# Substitutions in a minibinder designed against FlbT

The target is the flagellar biosynthesis repressor FlbT from Devosia.

Target sequence: MALKLTVKPGETFFIGTAEVSVQCDAIVNVLVGGHAPILRSDDHIAEAEAKTPALRLRYAVQQMYLTGDIPGHHINYFEAAQALLAEAPQHAGLVAEVNGLLISGSTYKAIKLLKVLSNPELTETRAKLKLVG

Starting minibinder sequence: QLSYKEFMEEIIKFLTDIARKYAPGNKELIEGYRKQALDAAEKYKELYGEGLEELYKELVELINKKFDAILAQ

Folding the sequences together gives this model.
Amino acid sequence: MALKLTVKPGETFFIGTAEVSVQCDAIVNVLVGGHAPILRSDDHIAEAEAKTPALRLRYAVQQMYLTGDIPGHHINYFEAAQALLAEAPQHAGLVAEVNGLLISGSTYKAIKLLKVLSNPELTETRAKLKLVG
Amino acid sequence: QLSYKEFMEEIIKFLTDIARKYAPGNKELIEGYRKQALDAAEKYKELYGEGLEELYKELVELINKKFDAILAQ
């Protein structure tokens, strides 16, 4: 099955650890076959940007997803999770939720969860709406 | 690259450490961490291949022993 991506000029995306840029002055559709992990640039975080424990946690999960190797990135994940909980213990439930997603192999869902929770505006909106799922 | 045993030991250490430090007295969250450790033992037994049944049983026993101790604190 092929994944179809609509890509704007200057926009990038990732196939595994490879960053792909489209050298075109018009919107294009890209078909990606196979099972490689794909991540759009607005979901992606560079290592240099991962300066807080929450962002380092997101980066570790991203690398698990993009490489398909959860065990290989466990040190970074465990260190970031413990650093997050040391400064913000109220996130113990968040860490538990991310742990569960990783154990089930749902690393992409874990990325989306961590992205939402690292945006204070989106987190506040979610709590106010009492999300029904 | 870590073996199944080595990776599970890292998972167990991580989950028991955060349970002790950040969930003291929270039985629901501690039991949630226990379940995650047990689920991981089963998941990664399947991922790492055959011949791990005896080691899996040992890890399950270790997990329950450690989490029983945490709940007894």

All structures and outcomes described here come from computational prediction rather than measurement, and real binding may differ.

## 1. Variant L2E + Q36T + K43Y

Judged against the starting design, which is the first template, L2E + Q36T + K43Y confers greatly diminished predicted binding. In the template, the binder's loop residue L2 rests against target H74. On the binder's second helix, Q36 hydrogen-bonds to target N99 and the backbone of target A96, while K43 bonds to the backbone of target I103. Threonine is probably too short to replace glutamine here, but the variant cannot be placed reliably, so its contacts are unknown.

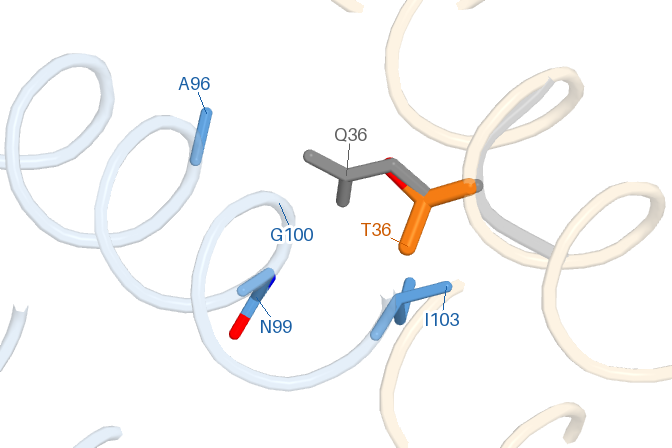
Q36T overlaid on the template's pose near target A96, N99 and I103, with the old side chain gray, the new one orange and target residues blue. Here and below, any dashes link polar atoms that lie close in one sampled model; the description keeps to bonds found in a majority of the models.

## 2. Variant F7G + I18M + A40I

For F7G + I18M + A40I, predicted binding is much lower. On the template's first helix, F7 contacts target P71 and H74, and I18 meets target L85; on the second, A40 lies against target I103. Glycine removes a side chain and tends to destabilize helices, and isoleucine may crowd position 40, although no dependable complex emerges to test either idea.

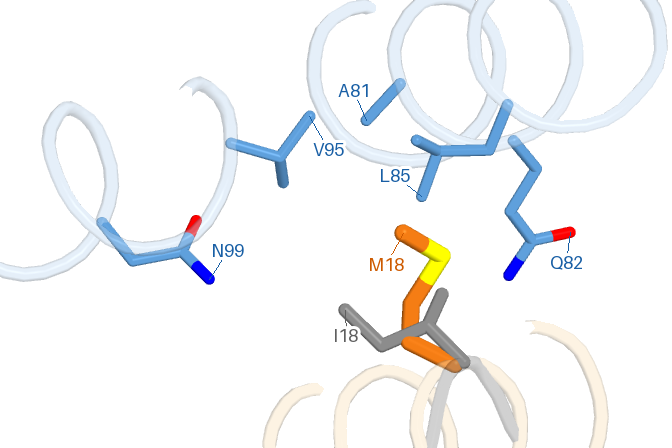
I18M overlaid on the template's pose near target Q82, L85 and V95.

## 3. Variant L2E + I18V + Y44R

Relative to the template, L2E + I18V + Y44R is predicted to strongly disfavor complex formation. Valine shortens the side chain facing target L85. Arginine brings charge to the binder's second helix, where Y44 grazes target I70, P71 and L102. Both could weaken nonpolar packing, but the variant's position on the target is unresolved.

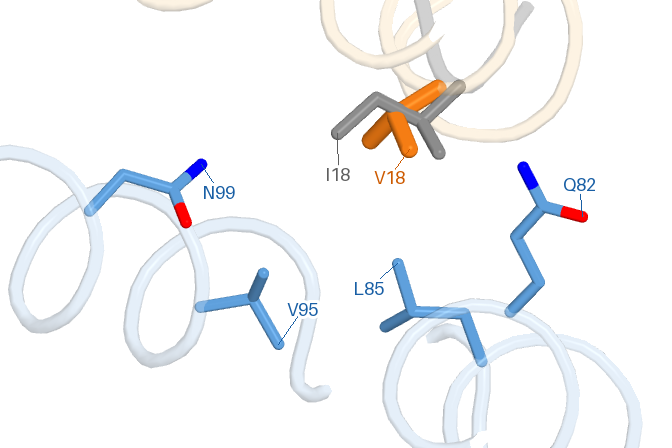
I18V with target Q82, L85, V95 and N99.

## 4. Variant F7Y + L15M + Y22M

Against the template, F7Y + L15M + Y22M confers diminished binding in the prediction. Binder Y7 keeps the contacts of F7, and M15 reaches target N99 more fully than leucine does. However, M22 only brushes target A92, whereas Y22 lies against target L85 and A86 and bonds to the latter's backbone. Losing this ring plausibly outweighs the added contact.

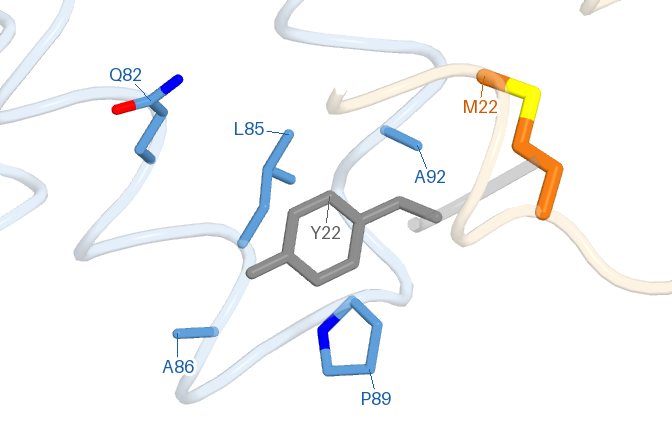
Y22M with target L85, A86, P89 and A92.

## 5. Variant F14V + L29V + Y33L

For F14V + L29V + Y33L, expected binding is far lower. In the template, binder F14 nestles among target Y77, F78, A81 and Q82. On the second helix, L29 lightly touches target A92 and A96, and Y33 contacts A96 while bonding to the A92 backbone. All three side chains shrink, which may leave the interface underfilled; no trustworthy arrangement is obtained.

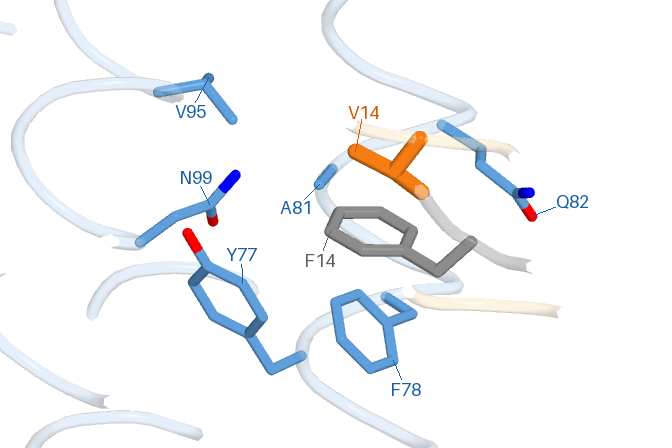
F14V with target Y77, F78, A81 and Q82.

## 6. Variant F7H + Y22I

Compared with the template, F7H + Y22I seems, in the model, to sharply disfavor complex formation. Binder H7 retains its neighbors and adds a hydrogen bond to target H74, which now meets binder Y44 instead of L2 and E10. I22 makes no lasting contact, again suggesting that an aliphatic side chain cannot replace the ring beside target L85 and A86.

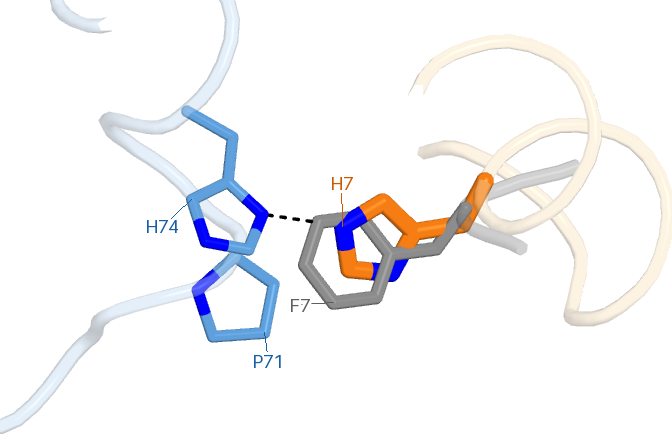
F7H with target P71 and H74.

## 7. Variant I11L + D39Y + Y44F

Judged against the template, I11L + D39Y + Y44F confers much weaker predicted binding. The original residues make only glancing contacts: binder I11 with target F78, D39 with target I103, and Y44 around target P71. The substitutions alter branching, add bulk and remove a hydroxyl, respectively. Such light contacts do not explain so large a drop, and the new complex is too uncertain to interpret.

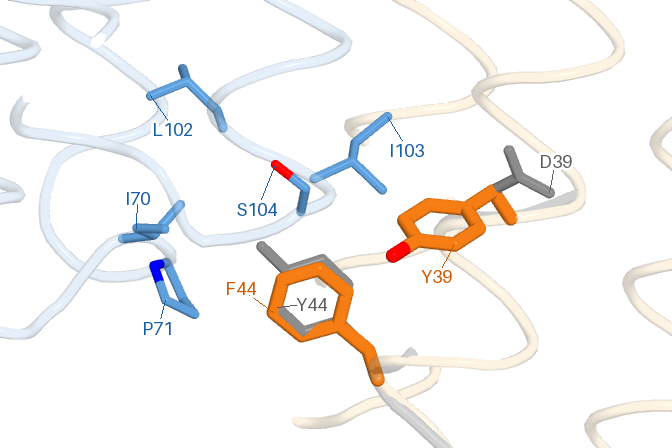
Y44F and D39Y overlaid on the template's pose near target I70, P71, L102 and I103.

## 8. Variant F7D + Y22F + G32K

For F7D + Y22F + G32K, predicted binding is much higher, and this variant becomes the template. Binder D7 trades the packing of phenylalanine for a hydrogen bond to target H74. That histidine also bonds to binder Y44 and contacts I11, while parting from L2 and E10. F22 stays against target L85 and A86 without the tyrosine's hydrogen bond, so the ring appears to matter more than the hydroxyl.

K32 reaches target A96, where glycine offers no steady contact, and may also stabilize the binder's second helix. No single substitution can be credited, particularly since H7 also bonds to target H74 in variant 6, which fares poorly.

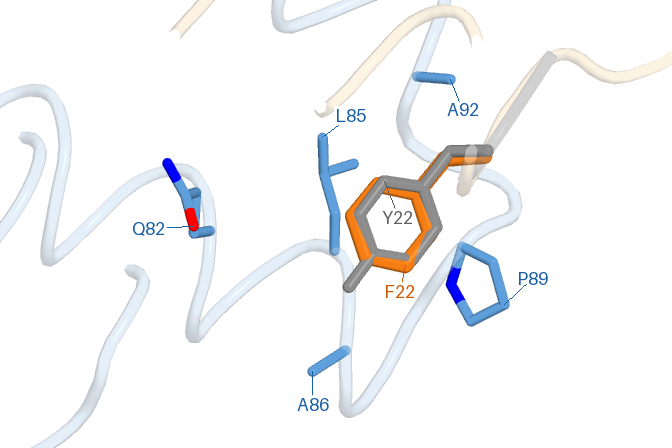
Y22F with target L85, A86, P89 and A92.

## 9. Variant D17E + N26D

Relative to the new template, D17E + N26D is predicted to favor complex formation, and both substitutions are carried forward. On the binder's first helix, E17 hydrogen-bonds to target Q82, which the shorter aspartate does not. Loop position 26 stays clear of the target either way. The added reach of glutamate is the likelier explanation, though the two changes are not tested separately.

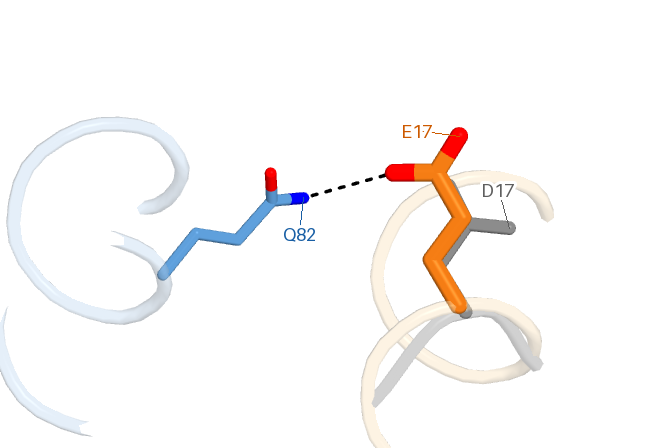
D17E with target Q82.

## 10. Variant D7V + Q36M + K43T

Against the template, D7V + Q36M + K43T confers severely diminished binding in the model. Valine and methionine cannot reproduce the side-chain hydrogen bonds of binder D7 to target H74, or of Q36 to target A96 and N99. Threonine probably falls short of the target I103 backbone. These explanations remain inferences, as the binding mode is undetermined.

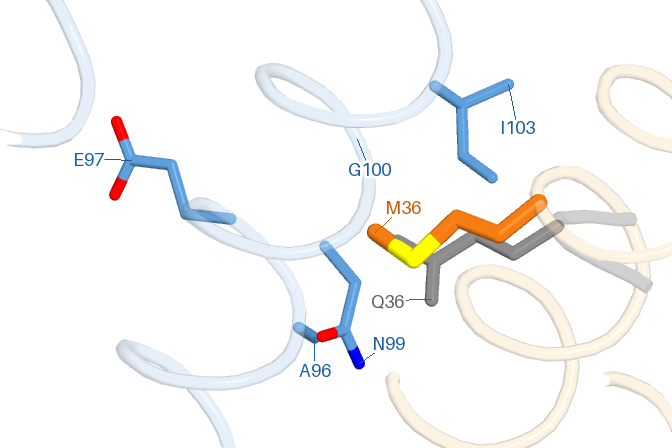
Q36M with target A96, N99, G100 and I103.

## 11. Variant E10H + F22Y + Y33F

For E10H + F22Y + Y33F, computed binding is higher, making this the next template. Binder H10 contacts target I75 as well as F78, the partner of E10. The restored Y22 extends to target P89 while keeping L85 and A86. F33 gives up the bond to the target A92 backbone but remains against A96. Broader ring packing may account for the gain, though individual contributions are unknown.

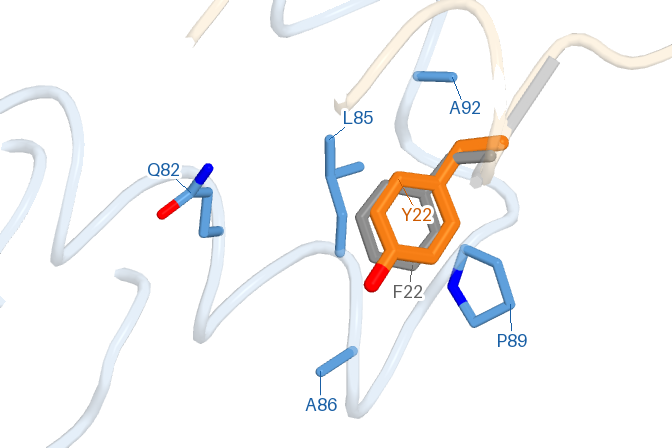
F22Y with target L85, A86 and P89.

## 12. Variant K32Y + K43Y + Y44S

Compared with the template, K32Y + K43Y + Y44S is expected to strongly disfavor complex formation. Binder Y32 meets target A96 more fully than lysine does. However, Y43 only skims target I103 and loses the backbone bond, while S44 surrenders both the packing and the hydrogen bond to target H74. This end of the second helix seems to need a long, flexible donor followed by a large polar ring.

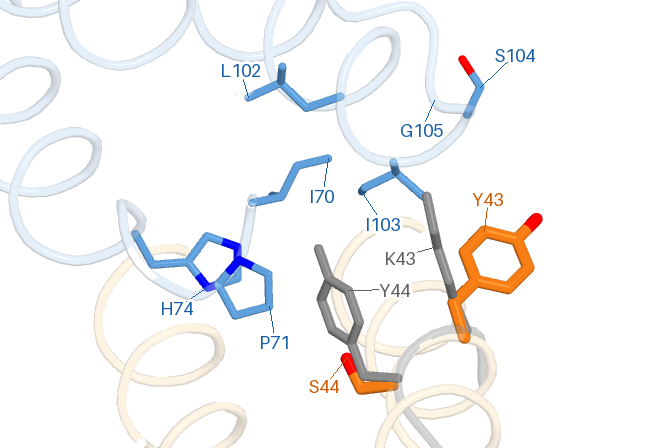
K43Y and Y44S with target P71, H74, L102 and I103.

## 13. Variant H10L + I11H + Q36V

Judged against the template, H10L + I11H + Q36V confers diminished predicted binding. Binder L10 keeps target F78 but loses I75, and H11 contacts target H74 and F78 as isoleucine does. V36 still touches target N99 but lacks glutamine's hydrogen bonds, a plausible source of the decline. Packing also shifts elsewhere, with binder F14 exchanging target Y77 for V95.

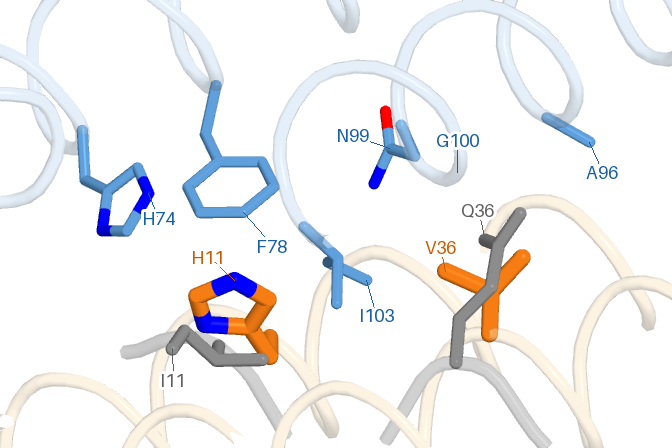
Q36V and I11H with target H74, F78, A96 and N99.

## 14. Variant D7Q + H10Q + E42K

For D7Q + H10Q + E42K, predicted binding is essentially steady, and the template is retained. Binder Q7 preserves the bond to target H74 and adds contact with P71, while Q10 keeps target I75 but loses F78. The charge reversal at binder position 42 lies away from the interface. Gains and losses may cancel, and position 7 apparently need not be acidic.

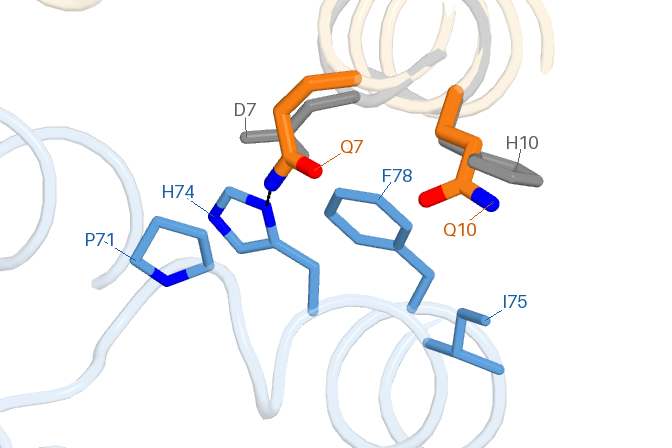
D7Q and H10Q with target P71, H74, I75 and F78.

## 15. Variant E17Q + Q36K + D39E

Relative to the template, E17Q + Q36K + D39E is modelled as greatly disfavoring complex formation. Glutamine neutralizes the binder residue bonded to target Q82, and glutamate lengthens one at the margin of target I103. Lysine can donate hydrogen bonds but cannot accept them, so it may fit poorly between target A96 and N99. No reliable placement is available to check this.

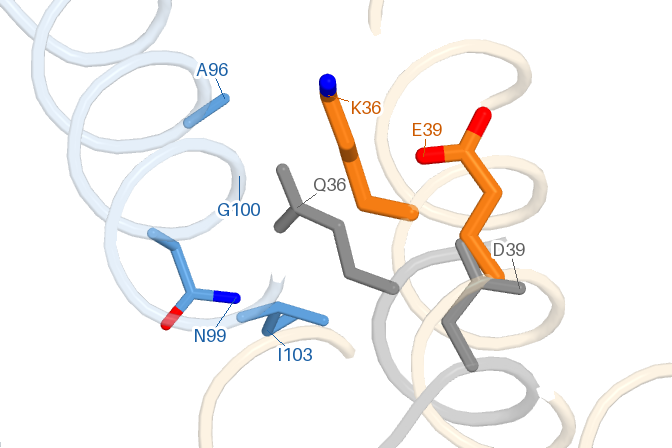
Q36K and D39E with target A96, N99 and I103.

## 16. Variant I18E + F33Q + A40G

Against the template, I18E + F33Q + A40G confers far weaker expected binding. Binder E18 leaves target L85 and merely grazes Q82, Q33 has only faint contact with target A96, and G40, like alanine, hardly meets target I103. Binder E17 also loses its bond to target Q82. Polar side chains probably suit the nonpolar L85 and A96 surfaces poorly, and glycine may loosen the helix.

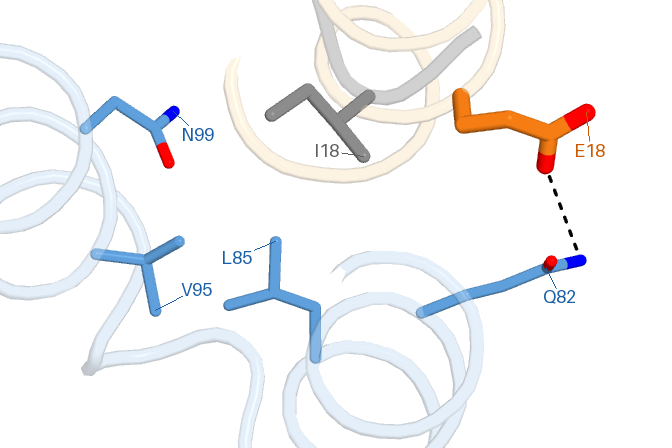
I18E with target Q82, L85, V95 and N99.

## 17. Variant I18R + F33Y + Q36D

For I18R + F33Y + Q36D, predicted binding is much lower, with no credible complex to inspect. Arginine places a charge beside target L85, and the short aspartate would not normally donate a hydrogen bond to the target A96 backbone. These are likelier causes than the tyrosine at binder position 33, which earlier templates accommodate.

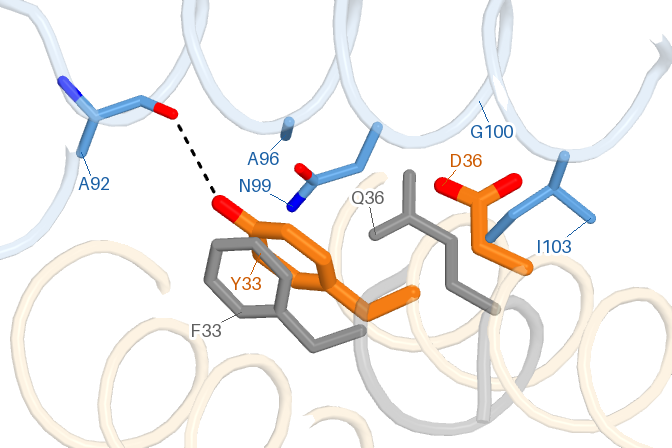
Q36D and F33Y with target A92, A96, N99 and I103.

## 18. Variant L2H + L47Y

Compared with the template, L2H + L47Y seems to leave predicted complex formation largely unaffected, and it is not adopted. Binder H2 brushes target P71 and G72, where leucine makes no steady contact. Y47, on the second helix, rests against target P71 as L47 does. Binder D7 loses its bond to target H74, while K43 gains one to the target L102 backbone, suggesting that this edge tolerates some rearrangement.

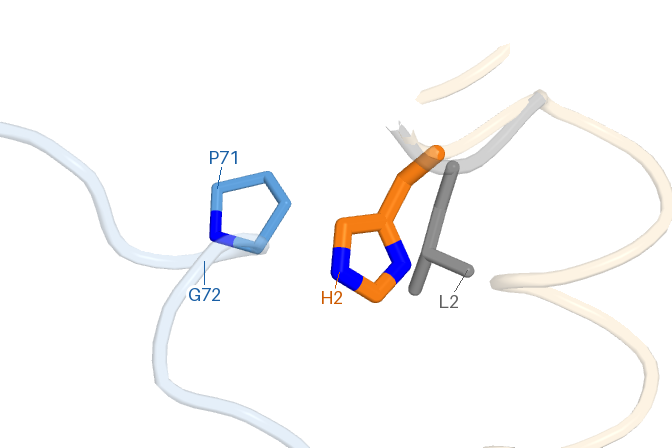
L2H with target P71 and G72.

## The resulting design and the target's preferences

Variant 11 is the best design overall, with a confidently modelled interface and far better predicted binding than the start. It carries F7D + E10H + D17E + N26D + G32K + Y33F, position 22 having returned to tyrosine.

Final minibinder sequence: QLSYKEDMEHIIKFLTEIARKYAPGDKELIEKFRKQALDAAEKYKELYGEGLEELYKELVELINKKFDAILAQ

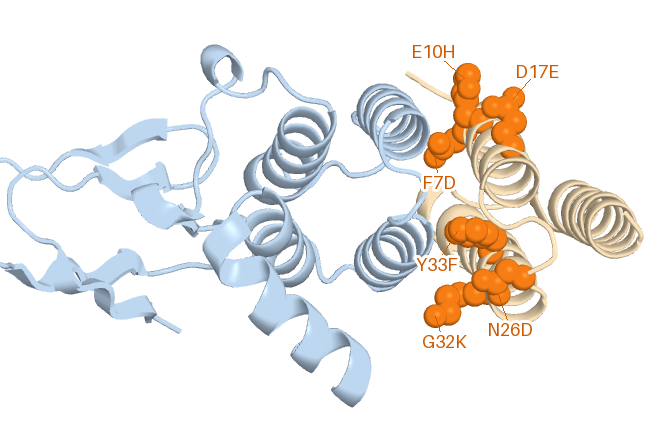
The final complex, with the target pale blue, the binder pale orange and side chains that differ from the start as orange spheres.

Because substitutions are always combined, preferences at single positions are inferences. On the binder's first helix, the predictions favor nonpolar packing: F14 among target Y77, F78, A81 and Q82, I18 against target L85, and phenylalanine or tyrosine at position 22 over target L85 and A86. Alongside these, they favor histidine at 10 and isoleucine at 11 near target F78, aspartate or glutamine at 7 near target H74, and glutamate at 17 to reach target Q82.

On the second helix, they favor an aromatic ring at 33 against target A96, and three polar anchors: Q36 to target A96 and N99, K43 to the target I103 backbone, and Y44 to target H74. Every variant replacing one of these anchors or I18 is predicted to bind less well, whereas positions 2, 42 and 47 appear more tolerant. The predictions argue against charge beside target L85, aliphatic residues at 22, smaller side chains at 14 or 33, and new glycines in the helices.